The starting design is an 88-residue minibinder that lays two helices against a mostly helical face of its target, a carrier domain-containing protein from Actinomycetes. All structures and outcomes here are computed, and none has been tested by experiment.

Target: MGTMTDDIGELMSVVAHTMGDVLLRAPLAPTEDFFDCGGDSMRAVEVLSRLIERYEPVGEEAVERLRSELLTVIFDDASPAALASVIVDHSGIEVET

Starting design: SRYREKARLFVEALEILIKKKNADGAISVLKWFKLFLIESDGDASEEAREEYKRKFFGLLADVVRVFGDKGKKAEKEVYRQIAEKGPL

The predicted pose of the binder on its target:
Amino acid sequence: MGTMTDDIGELMSVVAHTMGDVLLRAPLAPTEDFFDCGGDSMRAVEVLSRLIERYEPVGEEAVERLRSELLTVIFDDASPAALASVIVDHSGIEVET
Amino acid sequence: SRYREKARLFVEALEILIKKKNADGAISVLKWFKLFLIESDGDASEEAREEYKRKFFGLLADVVRVFGDKGKKAEKEVYRQIAEKGPL
Repeated sequence: MGTMTDDIGELMSVVAHTMGDVLLRAPLAPTEDFFDCGGDSMRAVEVLSRLIERYEPVGEEAVERLRSELLTVIFDDASPAALASVIVDHSGIEVET
Repeated sequence: SRYREKARLFVEALEILIKKKNADGAISVLKWFKLFLIESDGDASEEAREEYKRKFFGLLADVVRVFGDKGKKAEKEVYRQIAEKGPL
């Protein structure tokens, strides 16, 4: 009995708000790139630190995979949608496909 | 601690960008990592600071090795700042 199909939408919202909070502005749209919105590497690290802490999976190897994938993606596509997709794939949160 | 988590993110970001041969990205992250090491003294232990200073200079050497003139220019800027303002 899951409502897991709604979790990607919630994750995108959390990422968008986290990015907005770090940039001191309104949440980003799902496809807005953090660096196009005035972000830099230090602020990007702050965003990722908050997201990793919030969605930390069980086990050090799983945390390392989440961190590595988020870093890989953010320097290619720093949008809420892209980061949310990584979190779905690499955290302890179940999301229906 | 939050210091170690952020410092590790800088190290790993830099390693990824070096591996991808992204010189501009790597140099940008290197500059922000240096700033992090200077400014982030809140809850950081002395052991953590020394560990990540060593990692910073190790990664700076990698940037020089991989990126030629751009890497050497970045290195000169780091050492110029050390000469003016003291070690990290």

On the binder's first helix, Leu9 sits among the target's Val45, Leu48, Ser49, Arg67 and Leu71, while Phe10 meets target Met42 and Val45, and Ile16 rests on target Leu71. The binder's Ala13 and Leu17 gather around target Phe75 with Val29 from the second helix, which also brings Trp32 and Leu35 to target Met42. Salt bridges join binder Arg2, Lys6, Glu12 and Lys20 to target Glu53, Glu46, Arg67 and Asp76, respectively. Each variant is made from and compared with the best design so far, called the reference.

With I16N, the modelled interface deteriorates sharply. Ile16 lies against target Leu71 in the reference, but the variant cannot be placed on the target with confidence. Asparagine probably suits this spot poorly because its amide needs hydrogen-bond partners that a leucine side chain cannot supply.

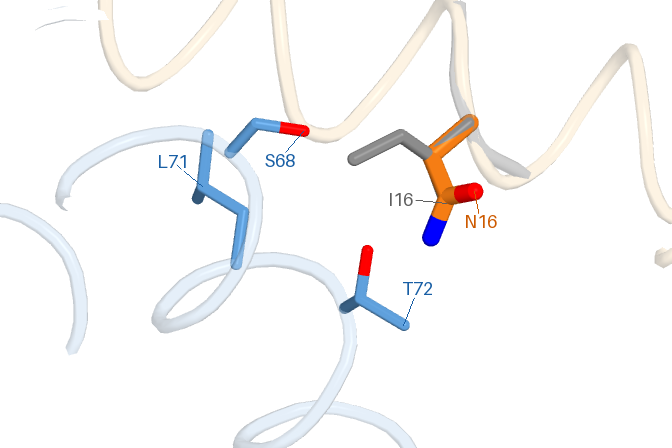
I16N laid onto the reference pose near target Ser68, Leu71 and Thr72, with the old side chain gray, the new one orange and target residues blue. Throughout, dashed lines are the polar contacts of just the one model drawn; the description keeps to bonds found in a majority of the models.

K6V is predicted to be damaging. The binder's Lys6 touches target Val45 and pairs its charge with target Glu46. Valine is nonpolar and much shorter, so it cannot make that salt bridge, though with no reliable pose its actual contacts are unknown.

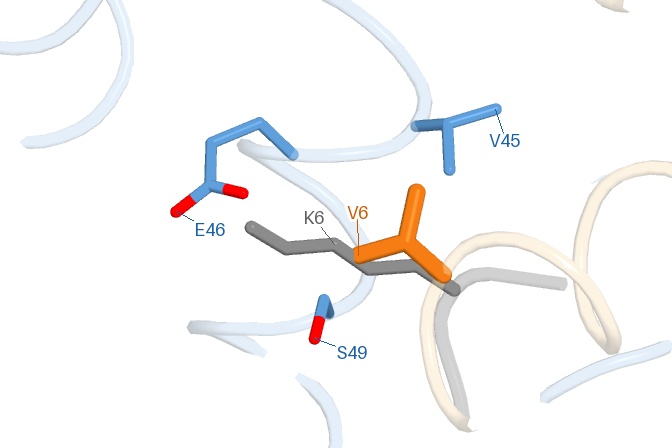
K6V beside target Val45, Glu46 and Ser49.

The double mutation K6T+L9I makes the modelled interaction much weaker. Threonine removes the charge facing target Glu46, and isoleucine moves a branch closer to the backbone where Leu9 fits between the target's helices. No dependable pose emerges, and this variant alone cannot divide the blame.

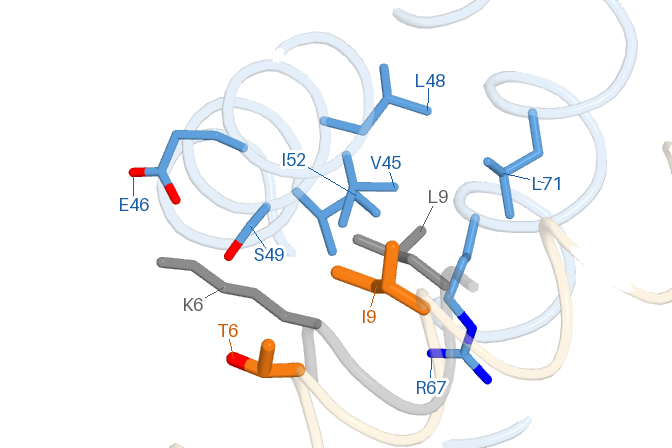
K6T+L9I among target Val45, Glu46, Leu48, Ser49, Ile52, Arg67 and Leu71.

R2G+E12I improves the modelled interface and becomes the reference. Gly2, in the binder's opening loop, gives up the salt bridge to target Glu53. Ile12 loses the one to target Arg67 but still lies against that residue, and also reaches target Ser68 and Leu71. Meanwhile, binder Glu5 takes over the pairing with Arg67 and touches target Ser49, and binder Arg8 pairs with target Glu64. Broader packing and rearranged charge pairs may outweigh the losses, but this comparison does not separate the mutations.

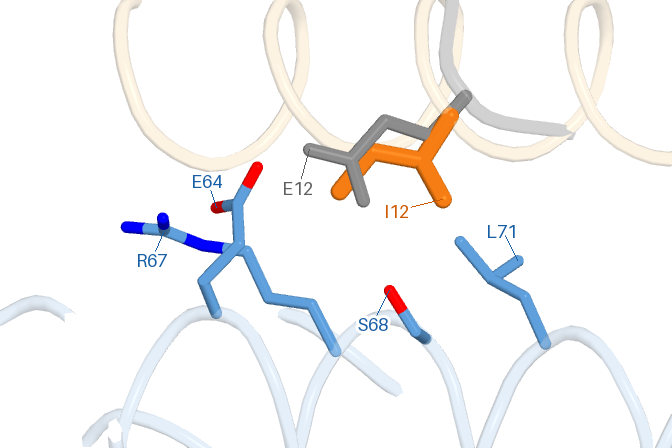
E12I with target Glu64, Arg67, Ser68 and Leu71.

L9R+L17K is predicted to be severely damaging. In the reference, binder Leu9 occupies a largely nonpolar patch that now includes target Ile52, and binder Leu17 leans on target Phe75. The variant has no trustworthy pose. Burying a positive charge at either site is likely to be costly, so either mutation or both could be responsible.

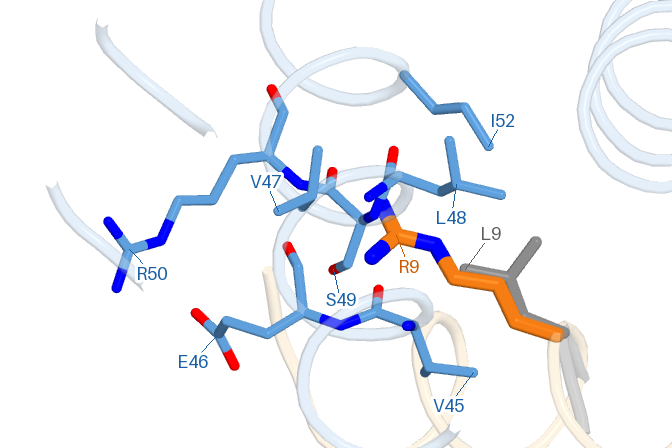
L9R laid onto the reference pose, with target Val45, Glu46, Val47, Leu48, Ser49, Arg50 and Ile52.

Under K6N+W32N, the modelled interaction gets weaker. Asn6 hydrogen-bonds to target Ser49 but loses lysine's contacts with target Val45 and Glu46. Asn32 hydrogen-bonds to target Ser41 and still touches target Met42, but no longer reaches target Asp40. Binder Glu5 and Leu9 also let go of target Ser49 and Leu48, respectively. The new hydrogen bonds apparently do not repay the lost salt bridge and packing.

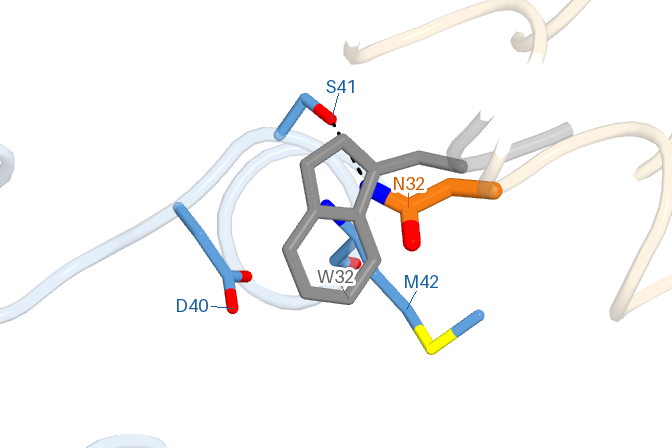
W32N next to target Asp40, Ser41 and Met42.

G2R restores the starting residue, and the modelled interface deteriorates. Arg2 does not recover its salt bridge and, like glycine, holds no steady contact, while binder Ala13 loses touch with target Leu71. Glycine is therefore favored when Ile12 is present and stays in the reference, although direct contacts do not explain why.

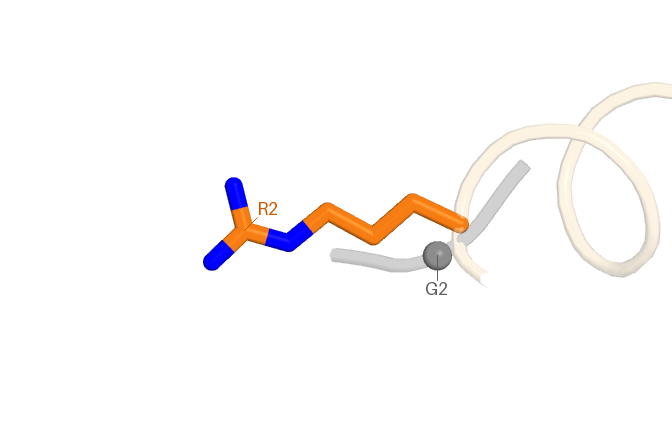
G2R, with no target residue near enough to be drawn.

For F10L+F36L, the modelled interaction is far weaker. Leu10 keeps the contact with target Val45 but loses target Met42, and binder Leu35 also parts from that methionine. Position 36, on the binder's second helix, only grazes Met42 with either side chain. The aromatic rings may help shape the surface around Met42, though their separate roles are unresolved here.

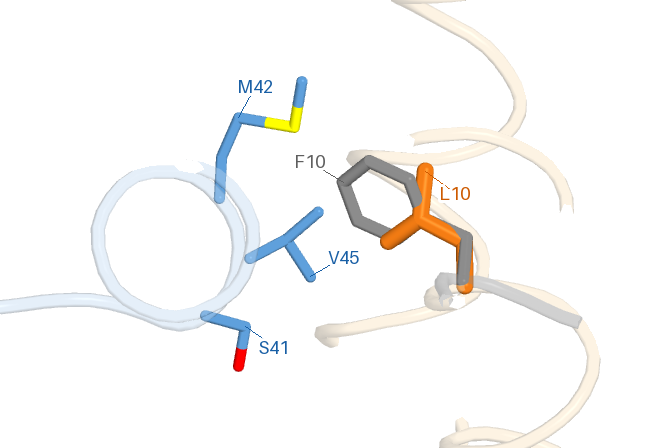
F10L facing target Ser41, Met42 and Val45.

The mutation E5Y is predicted to be damaging. Tyrosine, near the start of the first helix, lies against target Ser49, Ile52 and Arg67, but cannot replace glutamate's salt bridge to Arg67. Binder Arg8 stops packing against Arg67, and binder Leu9 loses Ile52. The ring seems to take surface from its neighbors while sacrificing a charge pair.

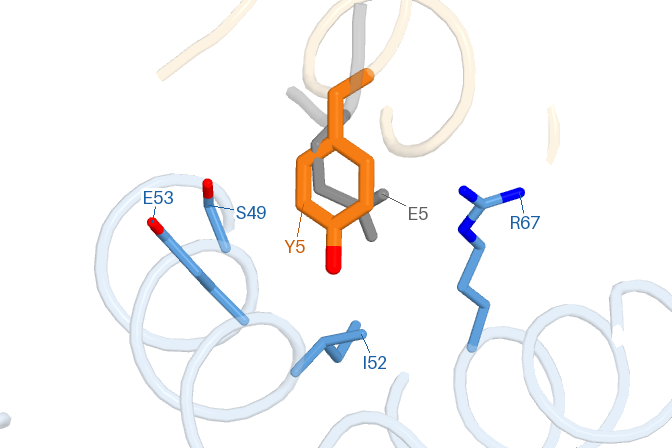
E5Y alongside target Ser49, Ile52, Glu53 and Arg67.

L9V causes a large deterioration in the modelled interface. Leucine reaches target Val45, Leu48, Ser49, Ile52, Arg67 and Leu71, whereas the valine variant finds no confident placement. Valine is also nonpolar, so greasiness alone appears insufficient. A need for leucine's reach and shape would also fit the double mutants carrying isoleucine or arginine here.

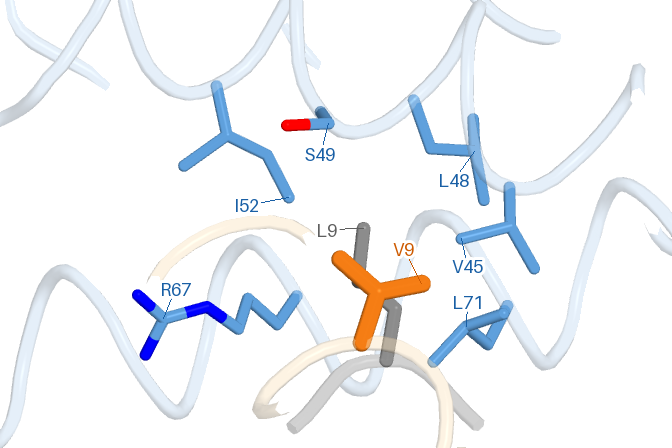
L9V amid target Val45, Leu48, Ser49, Ile52, Arg67 and Leu71.

When A13L is introduced, the modelled interaction weakens. Leucine touches target Leu71 and Phe75, just as alanine does, while binder Ile16, a helical turn away, loses its contact with Leu71. The larger side chain gains no new partner and probably crowds a space that a methyl group already fills.

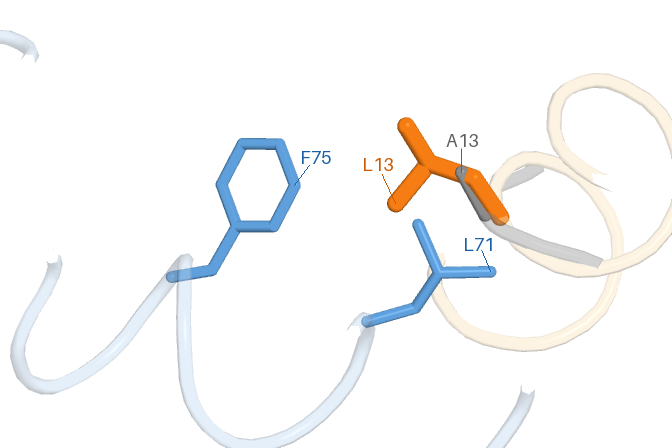
A13L against target Leu71 and Phe75.

N22R is predicted to be advantageous and is carried forward with R2G+E12I. Asn22, in the loop between the binder's first two helices, has no lasting contact with the target. Arginine forms a salt bridge with target Asp76 and a hydrogen bond to the backbone of target Phe75. Its length and positive charge plausibly let it extend the interface to this acidic edge.

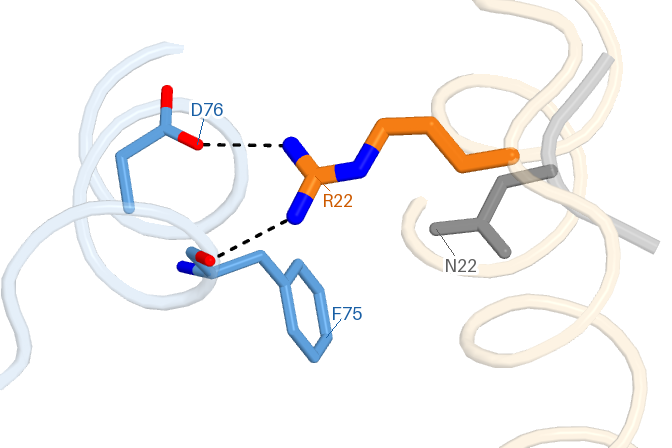
N22R near target Phe75 and Asp76.

With K6T alone, the modelled interaction becomes much weaker. Lys6 contacts target Val45, Glu46 and Ser49 in the reference, and the variant yields no reliable pose. Threonine is thus harmful even without L9I. Every replacement tried here removes both length and positive charge, a likely shared cause, though the contacts do not explain why threonine fares especially badly.

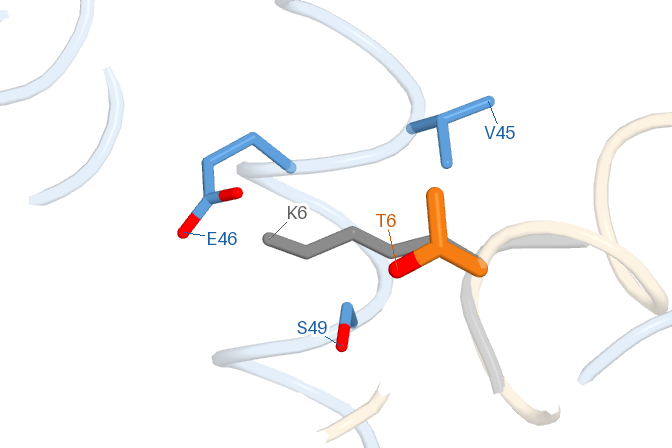
K6T laid onto the reference pose beside target Val45, Glu46 and Ser49.

I16V is predicted to be highly damaging. Valine is only one carbon smaller, yet it merely brushes target Leu71 and Thr72, where isoleucine sits against Leu71. Binder Ala13 also loses Leu71, and binder Lys6 loses target Ser49. Together with I16N, this suggests that position 16 needs both nonpolar character and sufficient reach.

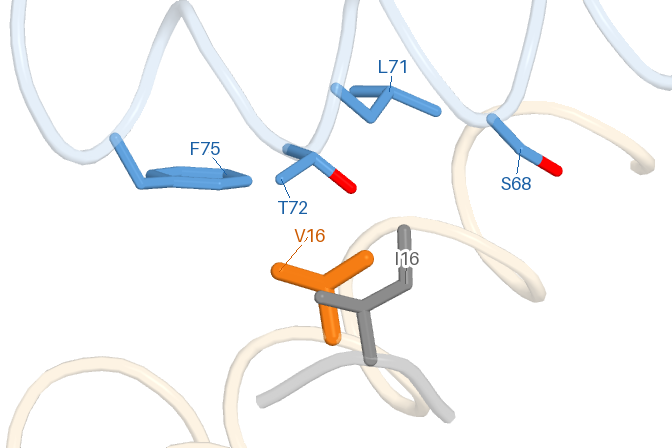
I16V with target Ser68, Leu71, Thr72 and Phe75.

After F36V, the modelled interface deteriorates greatly. Phe36 only skims target Met42 and valine makes no steady contact, a difference that hardly explains so large an effect. However, binder Leu35 loses Met42, as it does in F10L+F36L, and binder Lys6 loses target Ser49. The ring may act indirectly, supporting the binder residues that face the target.

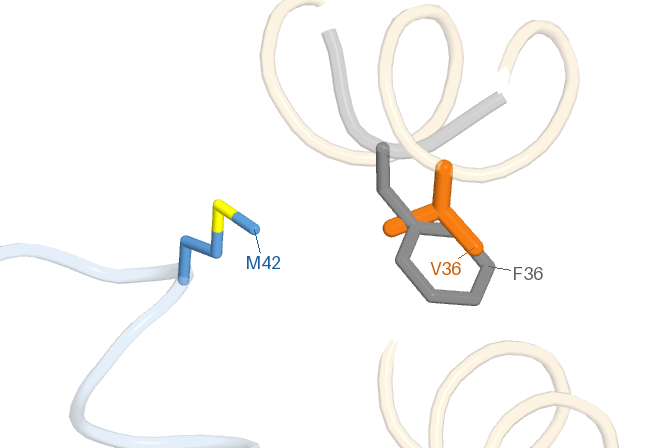
F36V and target Met42.

G25T makes the modelled interaction much stronger and joins the reference. Gly25, early in the second helix, has no stable target contact, whereas threonine rests against target Phe75. The gain comes despite binder Lys6 losing target Ser49. Threonine probably fills a gap beside the aromatic ring, and replacing a flexible glycine may also steady the helix.

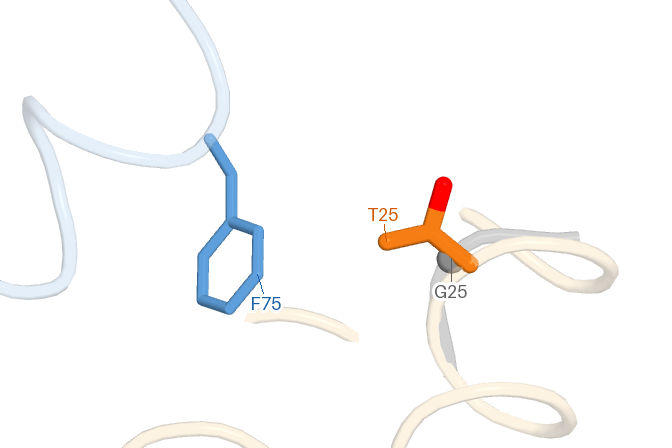
G25T beside target Phe75.

The best design overall carries R2G+E12I+N22R+G25T. Its interface is confidently predicted and ranks far above that of the starting design.

Final design: SGYREKARLFVIALEILIKKKRADTAISVLKWFKLFLIESDGDASEEAREEYKRKFFGLLADVVRVFGDKGKKAEKEVYRQIAEKGPL

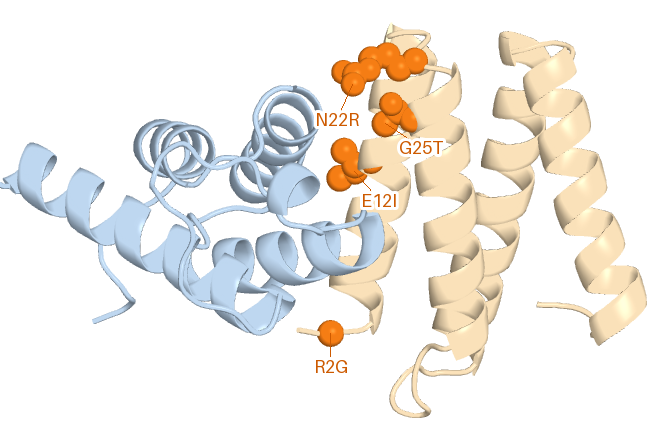
The whole final complex, with the target pale blue, the binder pale orange and side chains that differ from the start as orange spheres.

Against this target, the predictions favor a closely fitted nonpolar center. On the binder's first helix, that means leucine at position 9 for the patch around target Val45, Leu48 and Leu71, isoleucine at 16 for Leu71, and a small alanine at 13. Binder Ile12 adds to this surface, though its benefit is seen only together with Gly2. Target Phe75 is best enclosed when binder Thr25 joins Ala13, Leu17 and Val29. Around target Met42, the favored designs keep the binder's aromatic Phe10, Trp32 and Phe36, of which only Phe36 is tested alone.

At the rim, the predictions favor complementary charges on side chains long enough to reach: binder Lys6 for target Glu46, Glu5 for target Arg67, and Arg22 alongside Lys20 for target Asp76. They disfavor shortening the central nonpolar side chains or making them polar or charged, shrinking Phe36, adding bulk at position 13, and giving up the salt bridges at positions 5 and 6.